# Nanobody substitutions against an Okeania pentapeptide repeat-containing protein

The target is a pentapeptide repeat-containing protein from Okeania.

Target sequence: MRFVYSLTTTLLTVFWLTIPVFAQSKSNSMERIKTIQRLLSTYECQGCDLGEADLSEADLSEADLLGANLQKANLKGANLRGAILSGANLIEANLAGANLSGAIMHGTTMQKADLTDTNLSWADLYQAYMEKAKLNRANLSNANLNQAKLEQTDFCEATLPSGKKGDCSNDKK

Starting nanobody, numbered sequentially along the chain: QVQLVETGGGLVQPGGSLRLSCTASGFTGKILLMTWYRQAPGKQRELVAVILTSDGATNYTDSVRGRFTISRDNTKNMVYLQMNSLKPEDTAVYYCNVNINDSWGQGTQVTVSS

Folding the sequences together gives this model.
């Protein structure tokens, strides 16, 4: 009868593997409240599900959001100065006008994110995924873009790490 | 620097109702979460109700669920607590808070006579 326990363990393992690794894009009301309570009481929210959350203008300076789900979240005008966002999911998030100065963003996924008018000065974007992101007028002074994925990223009028302004000539492929 | 002002407390008979109000000022950034706590004599302050400012989602401690209703006015940075079917065990000083701030107001006394 020991193999029955082994089969049960195997079934539980398979069940865990079939559960999406990514949290649902929107959690139920009680889980949203608990997540916001954790974030605001500790500023430590590693792996939290904040997908589609309205965090506009929130003060999240120096928050630990390592590996958090922020897909499609509204972070417009939020203060994320010095925040830890490494491995976080910001796909299609709205970060327009946010302050990300000094943020640690290693391997952060930001495809199609709106980073218009962001302050990314001194941000560490090492290996960030930024394909199709909008960085119009963003400040990237002293940012680290080494190994970042920048295909189709819009840098129009951005201040690049070099200090040069980003190109707005979208007629080219 | 955050200032929280609670009003609306008083003496009521069991089964009665009160509506508490809270005004928040002096904070920086956006208020994401508004709460009511209460503290009975000799006890620790406990959470009563919470509301998210974004979509109005709420939660309550079990002892008040169905009797109390938290609501907010985002334009005035006010939070309310409608308390119905009051019981003697609801007797406490009630405090509001915003964003789980370390600053507290003076609270408002609610007394439910036996």
């Amino acid at each position: 009868m020991r193999f029955v326990y082994s089969l049960t363990t195997t079934l539980l393992t398979v069940f865990w593997l079939t559960i999406p690794v990514f949290a649902q894009s929107k959690s139920n009301s009680m889980e949203r409240i608990k997540t916001i309570q954790r974030l605001l009481s500790t500023y430590e929210c590693q792996g939290c599900d904040l997908g589609e959350a309205d965090l506009s203008e929130a003060d999240l300076s120096e928050a630990d959001l390592l590996g958090a789900n922020l897909q499609k979240a509204n972070l417009k005008g939020a203060n994320l100065r010095g925040a830890i966002l490494s491995g976080a999911n910001l796909i299609e998030a709205n970060l327009a006008g946010a302050n990300l100065s000094g943020a640690i963003m290693h391997g952060t996924t930001m495809q199609k994110a709106d980073l218009t008018d962001t302050n990314l000065s001194w941000a560490d974007l090492y290996q960030a995924y930024m394909e199709k992101a909008k960085l119009n007028r963003a400040n990237l002074s002293n940012a680290n873009l080494n190994q970042a994925k920048l295909e189709q990223t819009d840098f129009c009028e951005a201040t690049l790490p070099s200090g040069k302004k980003g190109d707005c000539s979208n007629d080219k492929k | 620097q955050v200032q929280l002002v609670e009003t609306g407390g008083g003496l009521v008979q069991p089964g009665g109702s009160l509506r508490l109000s809270c005004t928040a000022s002096g904070f920086t950034g956006k208020i994401l979460l508004m709460t009511w706590y209460r503290q009975a004599p000799g006890k620790q302050r406990e959470l009563v109700a919470v509301i998210l400012t974004s979509d109005g989602a709420t939660n309550y401690t079990d002892s008040v669920r169905g009797r109390f209703t938290i609501s907010r006015d985002n334009t005035k940075n006010m939070v309310y607590l409608q308390m119905n079917s009051l019981k003697p065990e609801d007797t406490a000083v009630y405090y509001c808070n915003v964003n789980i701030n370390d600053s507290w107001g003076q609270g408002t006394q609610v007394t439910v006579s036996s």

However plausible they look, all structures and binding effects here are computed, not measured.

## L33→Y

The substitution L33→Y, in the binder's CDR1, sharply reduces predicted binding relative to the starting design. Leucine rests against I36 and Q37 on the target's helix, whereas the tyrosine variant cannot be placed on the target with confidence. The aromatic ring may be too bulky for this spot. The starting design remains the template.

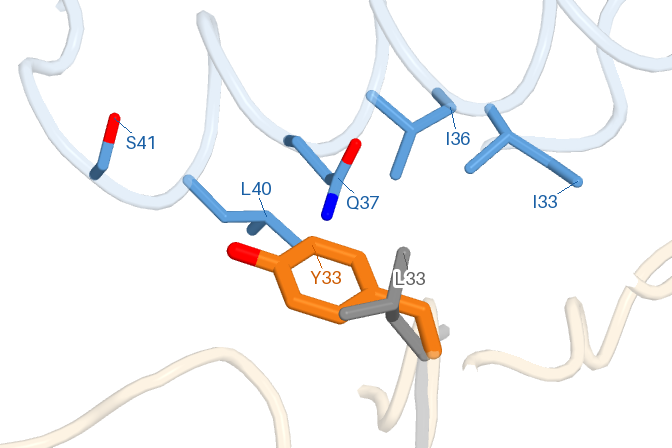
L33→Y laid onto the earlier pose, with the old side chain gray, the new one orange and target residues I33, I36, Q37, L40 and S41 blue. The close-ups each come from a single predicted structure, whose polar contacts are dashed; the text goes by what most predictions agree on, which may be fewer bonds.

## V50→Q

With V50→Q in CDR2, the variant outperforms the template in silico. Valine touches only target I33; glutamine keeps that contact and adds a hydrogen bond to target Q37. Its longer side chain appears to suit a helix face where hydrophobic and polar residues sit a turn apart, enough to offset binder L33 losing contact with target I36. This variant becomes the template.

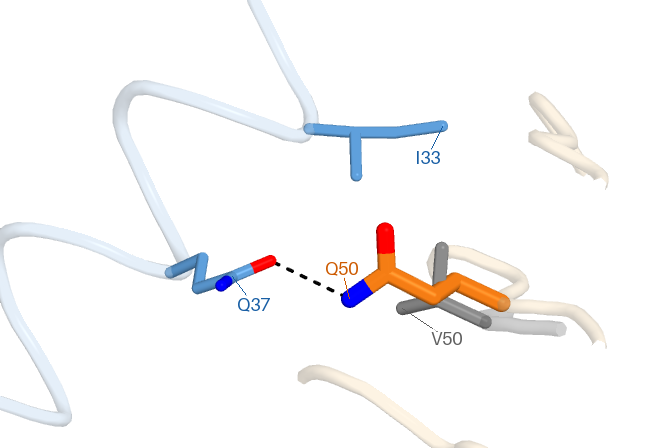
V50→Q beside target I33 and Q37.

## I100→M

Predicted binding improves with I100→M in CDR3. In the current template, isoleucine meets target Q37 and S41 but lacks the L40 contact it has in the starting design. Methionine reaches all three, probably because its flexible, unbranched chain can lie along the helix. Although binder L32 loses its contact with target L55, M100 is carried forward alongside Q50.

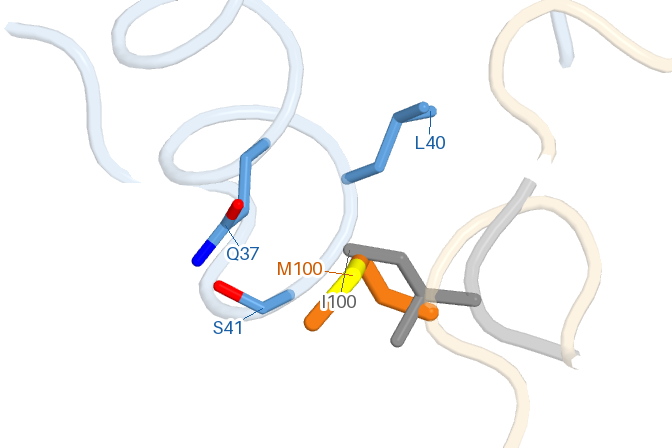
I100→M with target Q37, L40 and S41.

## S54→N and N99→V

Pairing S54→N in CDR2 with N99→V in CDR3 gives a variant that underperforms in silico. Binder S54 simply lies against target D54, while asparagine adds hydrogen bonds to that residue, including its backbone, and to target S56. Valine at 99 keeps the contact with target L40 and adds S41.

Against these gains, the neighboring binder residue M100 loses target Q37 and L40. That packing may be worth more than the new hydrogen bonds, though neither substitution is tested alone. The template keeps S54 and N99.

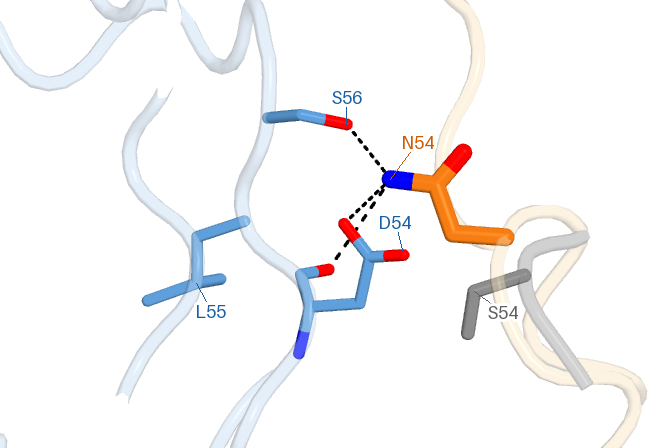
S54→N near target D54, L55 and S56.

## L52→G

L52→G in CDR2 underperforms the template by a wide margin in silico. Leucine covers target I33 and I36, and with glycine no reliable binding arrangement emerges. Removing the side chain presumably leaves this hydrophobic patch uncovered and may also loosen the binder's loop. L52 stays.

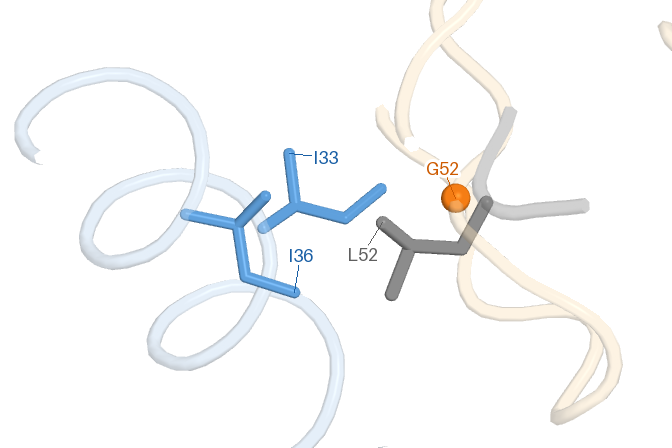
L52→G opposite target I33 and I36.

## K30→N and A57→T

Predicted binding is reduced when K30→N in CDR1 accompanies A57→T in CDR2. The template's lysine hydrogen-bonds to target S56 and leans on E57. Asparagine preserves both interactions and adds packing and a backbone hydrogen bond at S56. Threonine retains alanine's contact with target I33, touches S29 and hydrogen-bonds to R32.

Binder L32 also regains target L55, so the contacts do not explain the decline. Losing a positive charge beside an acidic target loop is one possibility, but the two substitutions cannot be separated. Neither is kept.

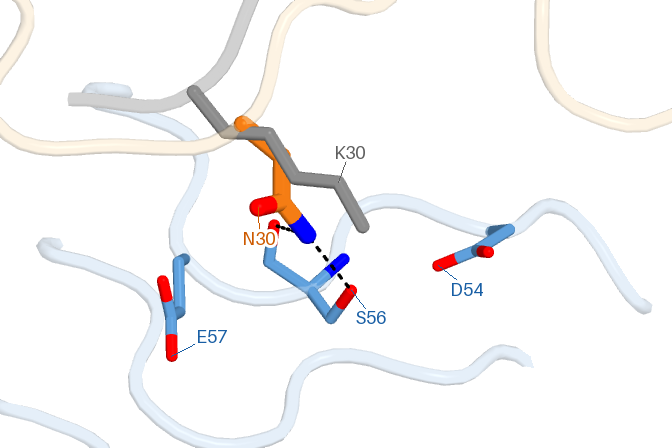
K30→N alongside target D54, S56 and E57.

## L52→M

The CDR2 variant L52→M underperforms in silico. Where leucine contacts target I33 and I36, methionine contacts R32 and I33. Taken with the glycine result, this suggests that hydrophobic character alone is not enough, and that leucine's branched shape helps by covering both isoleucines. The template is unchanged.

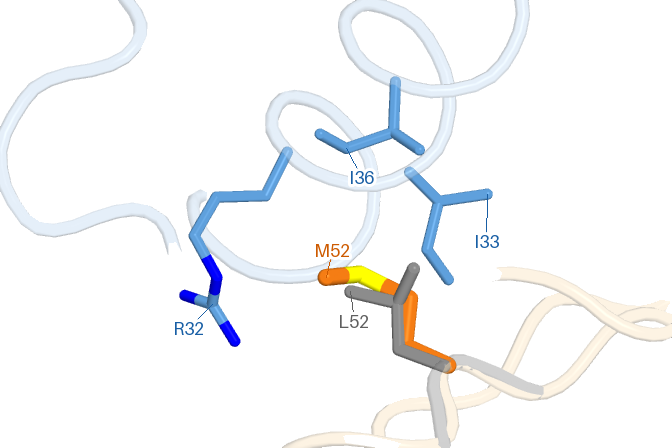
L52→M with target R32, I33 and I36.

## K30→Y

A large drop in predicted binding follows K30→Y in CDR1. Lysine's hydrogen bond to target S56 and its contact with E57 both disappear, and tyrosine only grazes S56. Nearby, binder L32 trades target A58 for L55. A rigid, uncharged ring seems poorly matched to this polar, acidic loop, and the substitution is dropped.

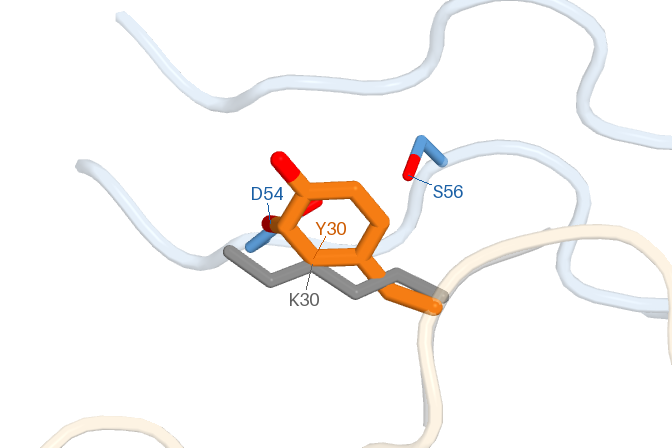
K30→Y near target D54 and S56, with the old binder laid onto the new pose.

## Q50→V and M100→E

Combining the CDR2 reversion Q50→V with M100→E in CDR3 reduces predicted binding. Valine still touches target I33 but gives up the hydrogen bond to Q37. Glutamate keeps methionine's contacts with target L40 and S41, and hydrogen-bonds to Q37 in place of packing against it.

The reversion undoes an earlier gain and could account for the decline by itself, so glutamate's own effect is uncertain. The template retains Q50 and M100.

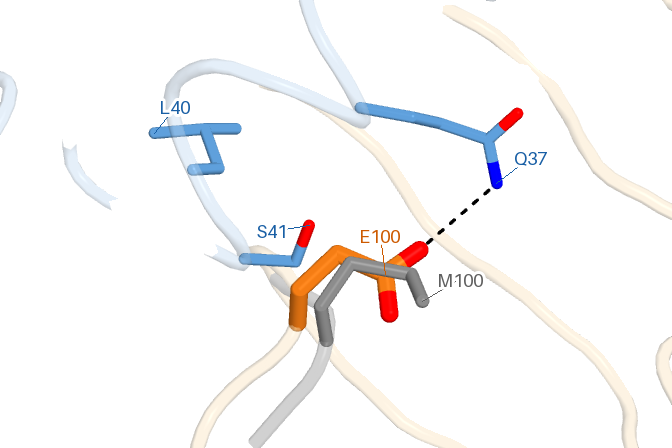
M100→E beside target Q37, L40 and S41.

## D55→I and N99→H

The variant carrying D55→I in CDR2 and N99→H in CDR3 greatly underperforms in silico. In the template, binder D55 forms a salt bridge with target R32, and binder N99 sits against target L40. The variant yields no trustworthy pose from which to read new contacts. Isoleucine cannot form the salt bridge and histidine may crowd the helix, so either or both could be responsible. Both are discarded.

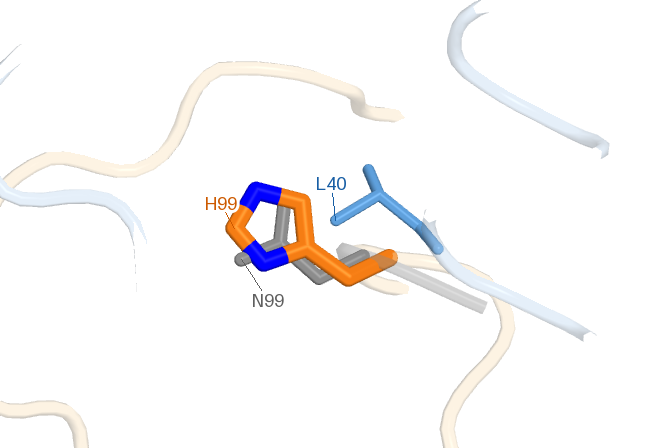
N99→H next to target L40, with the variant laid onto the earlier pose.

## M100→F

M100→F in CDR3 leaves predicted binding much reduced. Phenylalanine still meets target Q37 and S41 but misses L40, while binder L32 picks up target L55. The likely difficulty is shape, since a stiff ring cannot follow the helix surface as methionine can. M100 stays in the template.

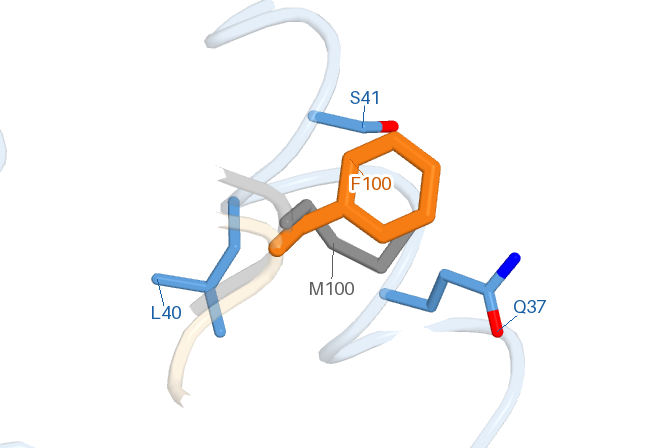
M100→F against target Q37, L40 and S41.

## K30→R and T58→N

Together, K30→R in CDR1 and T58→N in CDR2 outperform the template in silico. Arginine keeps lysine's hydrogen bond to target S56 and its packing against E57. It adds a salt bridge with target D54, which lysine makes in the starting design but not in the current template. It also gains hydrogen bonds to the backbone of target D54 and S56, and its own backbone bonds to that of E57.

Binder position 58 only brushes target I33 with either residue. The contacts therefore point to arginine, whose charged guanidinium group can serve several acceptors at once, but no variant isolates its effect. Both substitutions enter the template.

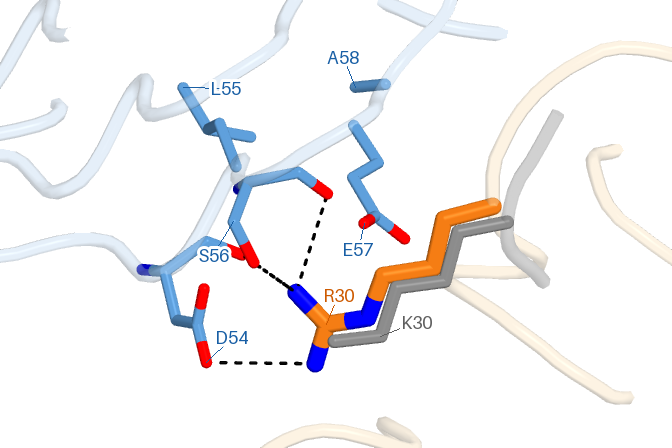
K30→R with target D54, L55, S56, E57 and A58.

## M100→K

Predicted binding falls steeply with M100→K in CDR3. Of methionine's contacts with target Q37, L40 and S41, lysine holds only the last. It is similarly long and flexible, but its charged tip probably favors water over the surface around L40. As with phenylalanine, a large decline accompanies the loss of that leucine contact. The template keeps methionine.

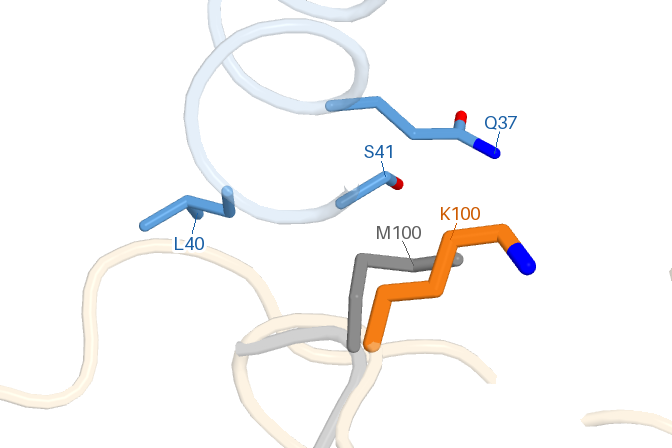
M100→K near target Q37, L40 and S41.

## G29→D and S54→Y

With G29→D in CDR1 and S54→Y in CDR2, the variant underperforms in silico. Glycine makes only glancing contact with target E57 and D59, whereas aspartate brings a negative charge close to D59. Tyrosine keeps serine's contact with target D54 and extends to A53.

Elsewhere, binder A57 and N59 gain contacts with target I33 and M30, respectively, but binder R30 loses its backbone bond to target E57, and binder L32 leaves target A58. Charge repulsion displacing CDR1 would fit these losses, though tyrosine may contribute. Neither substitution is adopted.

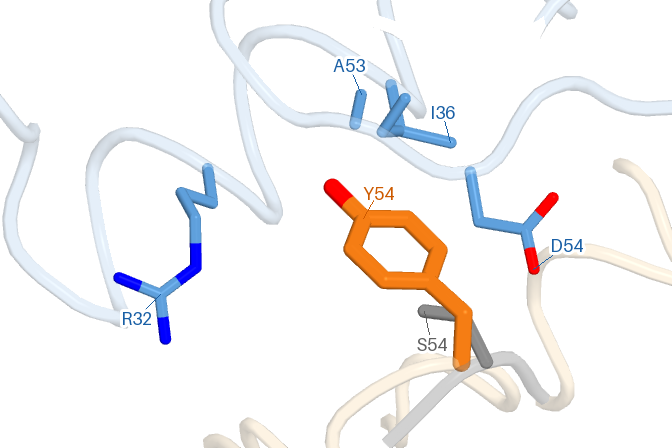
S54→Y among target R32, I36, A53 and D54.

## T28→N

Predicted binding is essentially unchanged by T28→N in CDR1. Threonine hydrogen-bonds to target D59, which asparagine scarcely reaches, while binder N59 gains a contact with target M30. The hydrogen bond may contribute little, or the new contact may compensate for it. The template keeps T28.

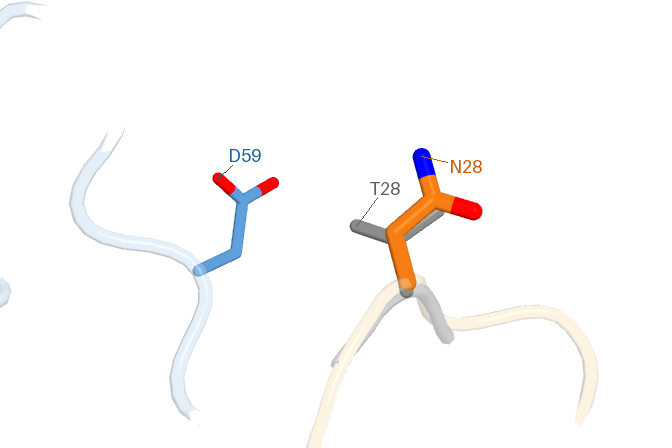
T28→N beside target D59.

## The resulting design

The best design carries K30→R, V50→Q, T58→N and I100→M. It far outperforms the starting nanobody in silico, and its interface is predicted with confidence.

Final sequence: QVQLVETGGGLVQPGGSLRLSCTASGFTGRILLMTWYRQAPGKQRELVAQILTSDGANNYTDSVRGRFTISRDNTKNMVYLQMNSLKPEDTAVYYCNVNMNDSWGQGTQVTVSS

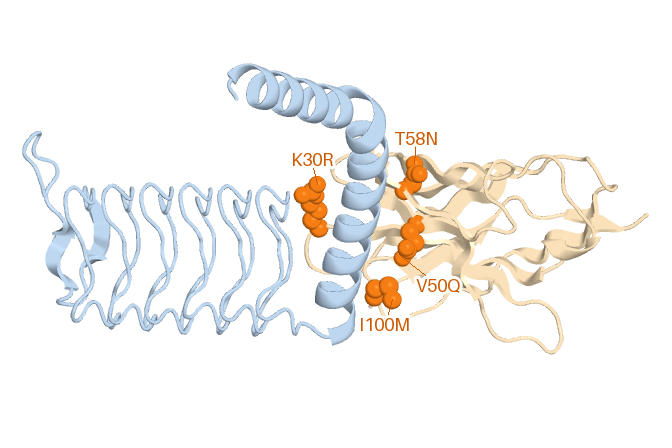
The whole final complex, with the target pale blue, the binder pale orange and the side chains that differ from the start as orange spheres.

## What this target wants from a binder

Along the target's helix, from R32 to S41, the predictions favor well-fitted aliphatic side chains with polar partners beside them. Binder position 52 prefers leucine, which covers target I33 and I36, and position 100 prefers methionine, which spans target Q37, L40 and S41. Binder L32, L33 and N99 also gather around target L40. Glutamine at 50 supplies a hydrogen bond to target Q37, and aspartate at 55 pairs with target R32, although that pairing is never tested alone.

At the target's acidic loop, from D54 to D59, the predictions favor a long, positively charged hydrogen-bond donor at binder position 30, with arginine the best supported. Position 28 accepts threonine or asparagine about equally.

The predictions argue against tyrosine at binder position 30 or 33, glycine or methionine at 52, and phenylalanine or lysine at 100. More tentatively, they disfavor a negative charge near target D59. Extra contacts alone do not ensure better predicted binding, so any addition should preserve the packing on the helix and the hydrogen bonds to the loop.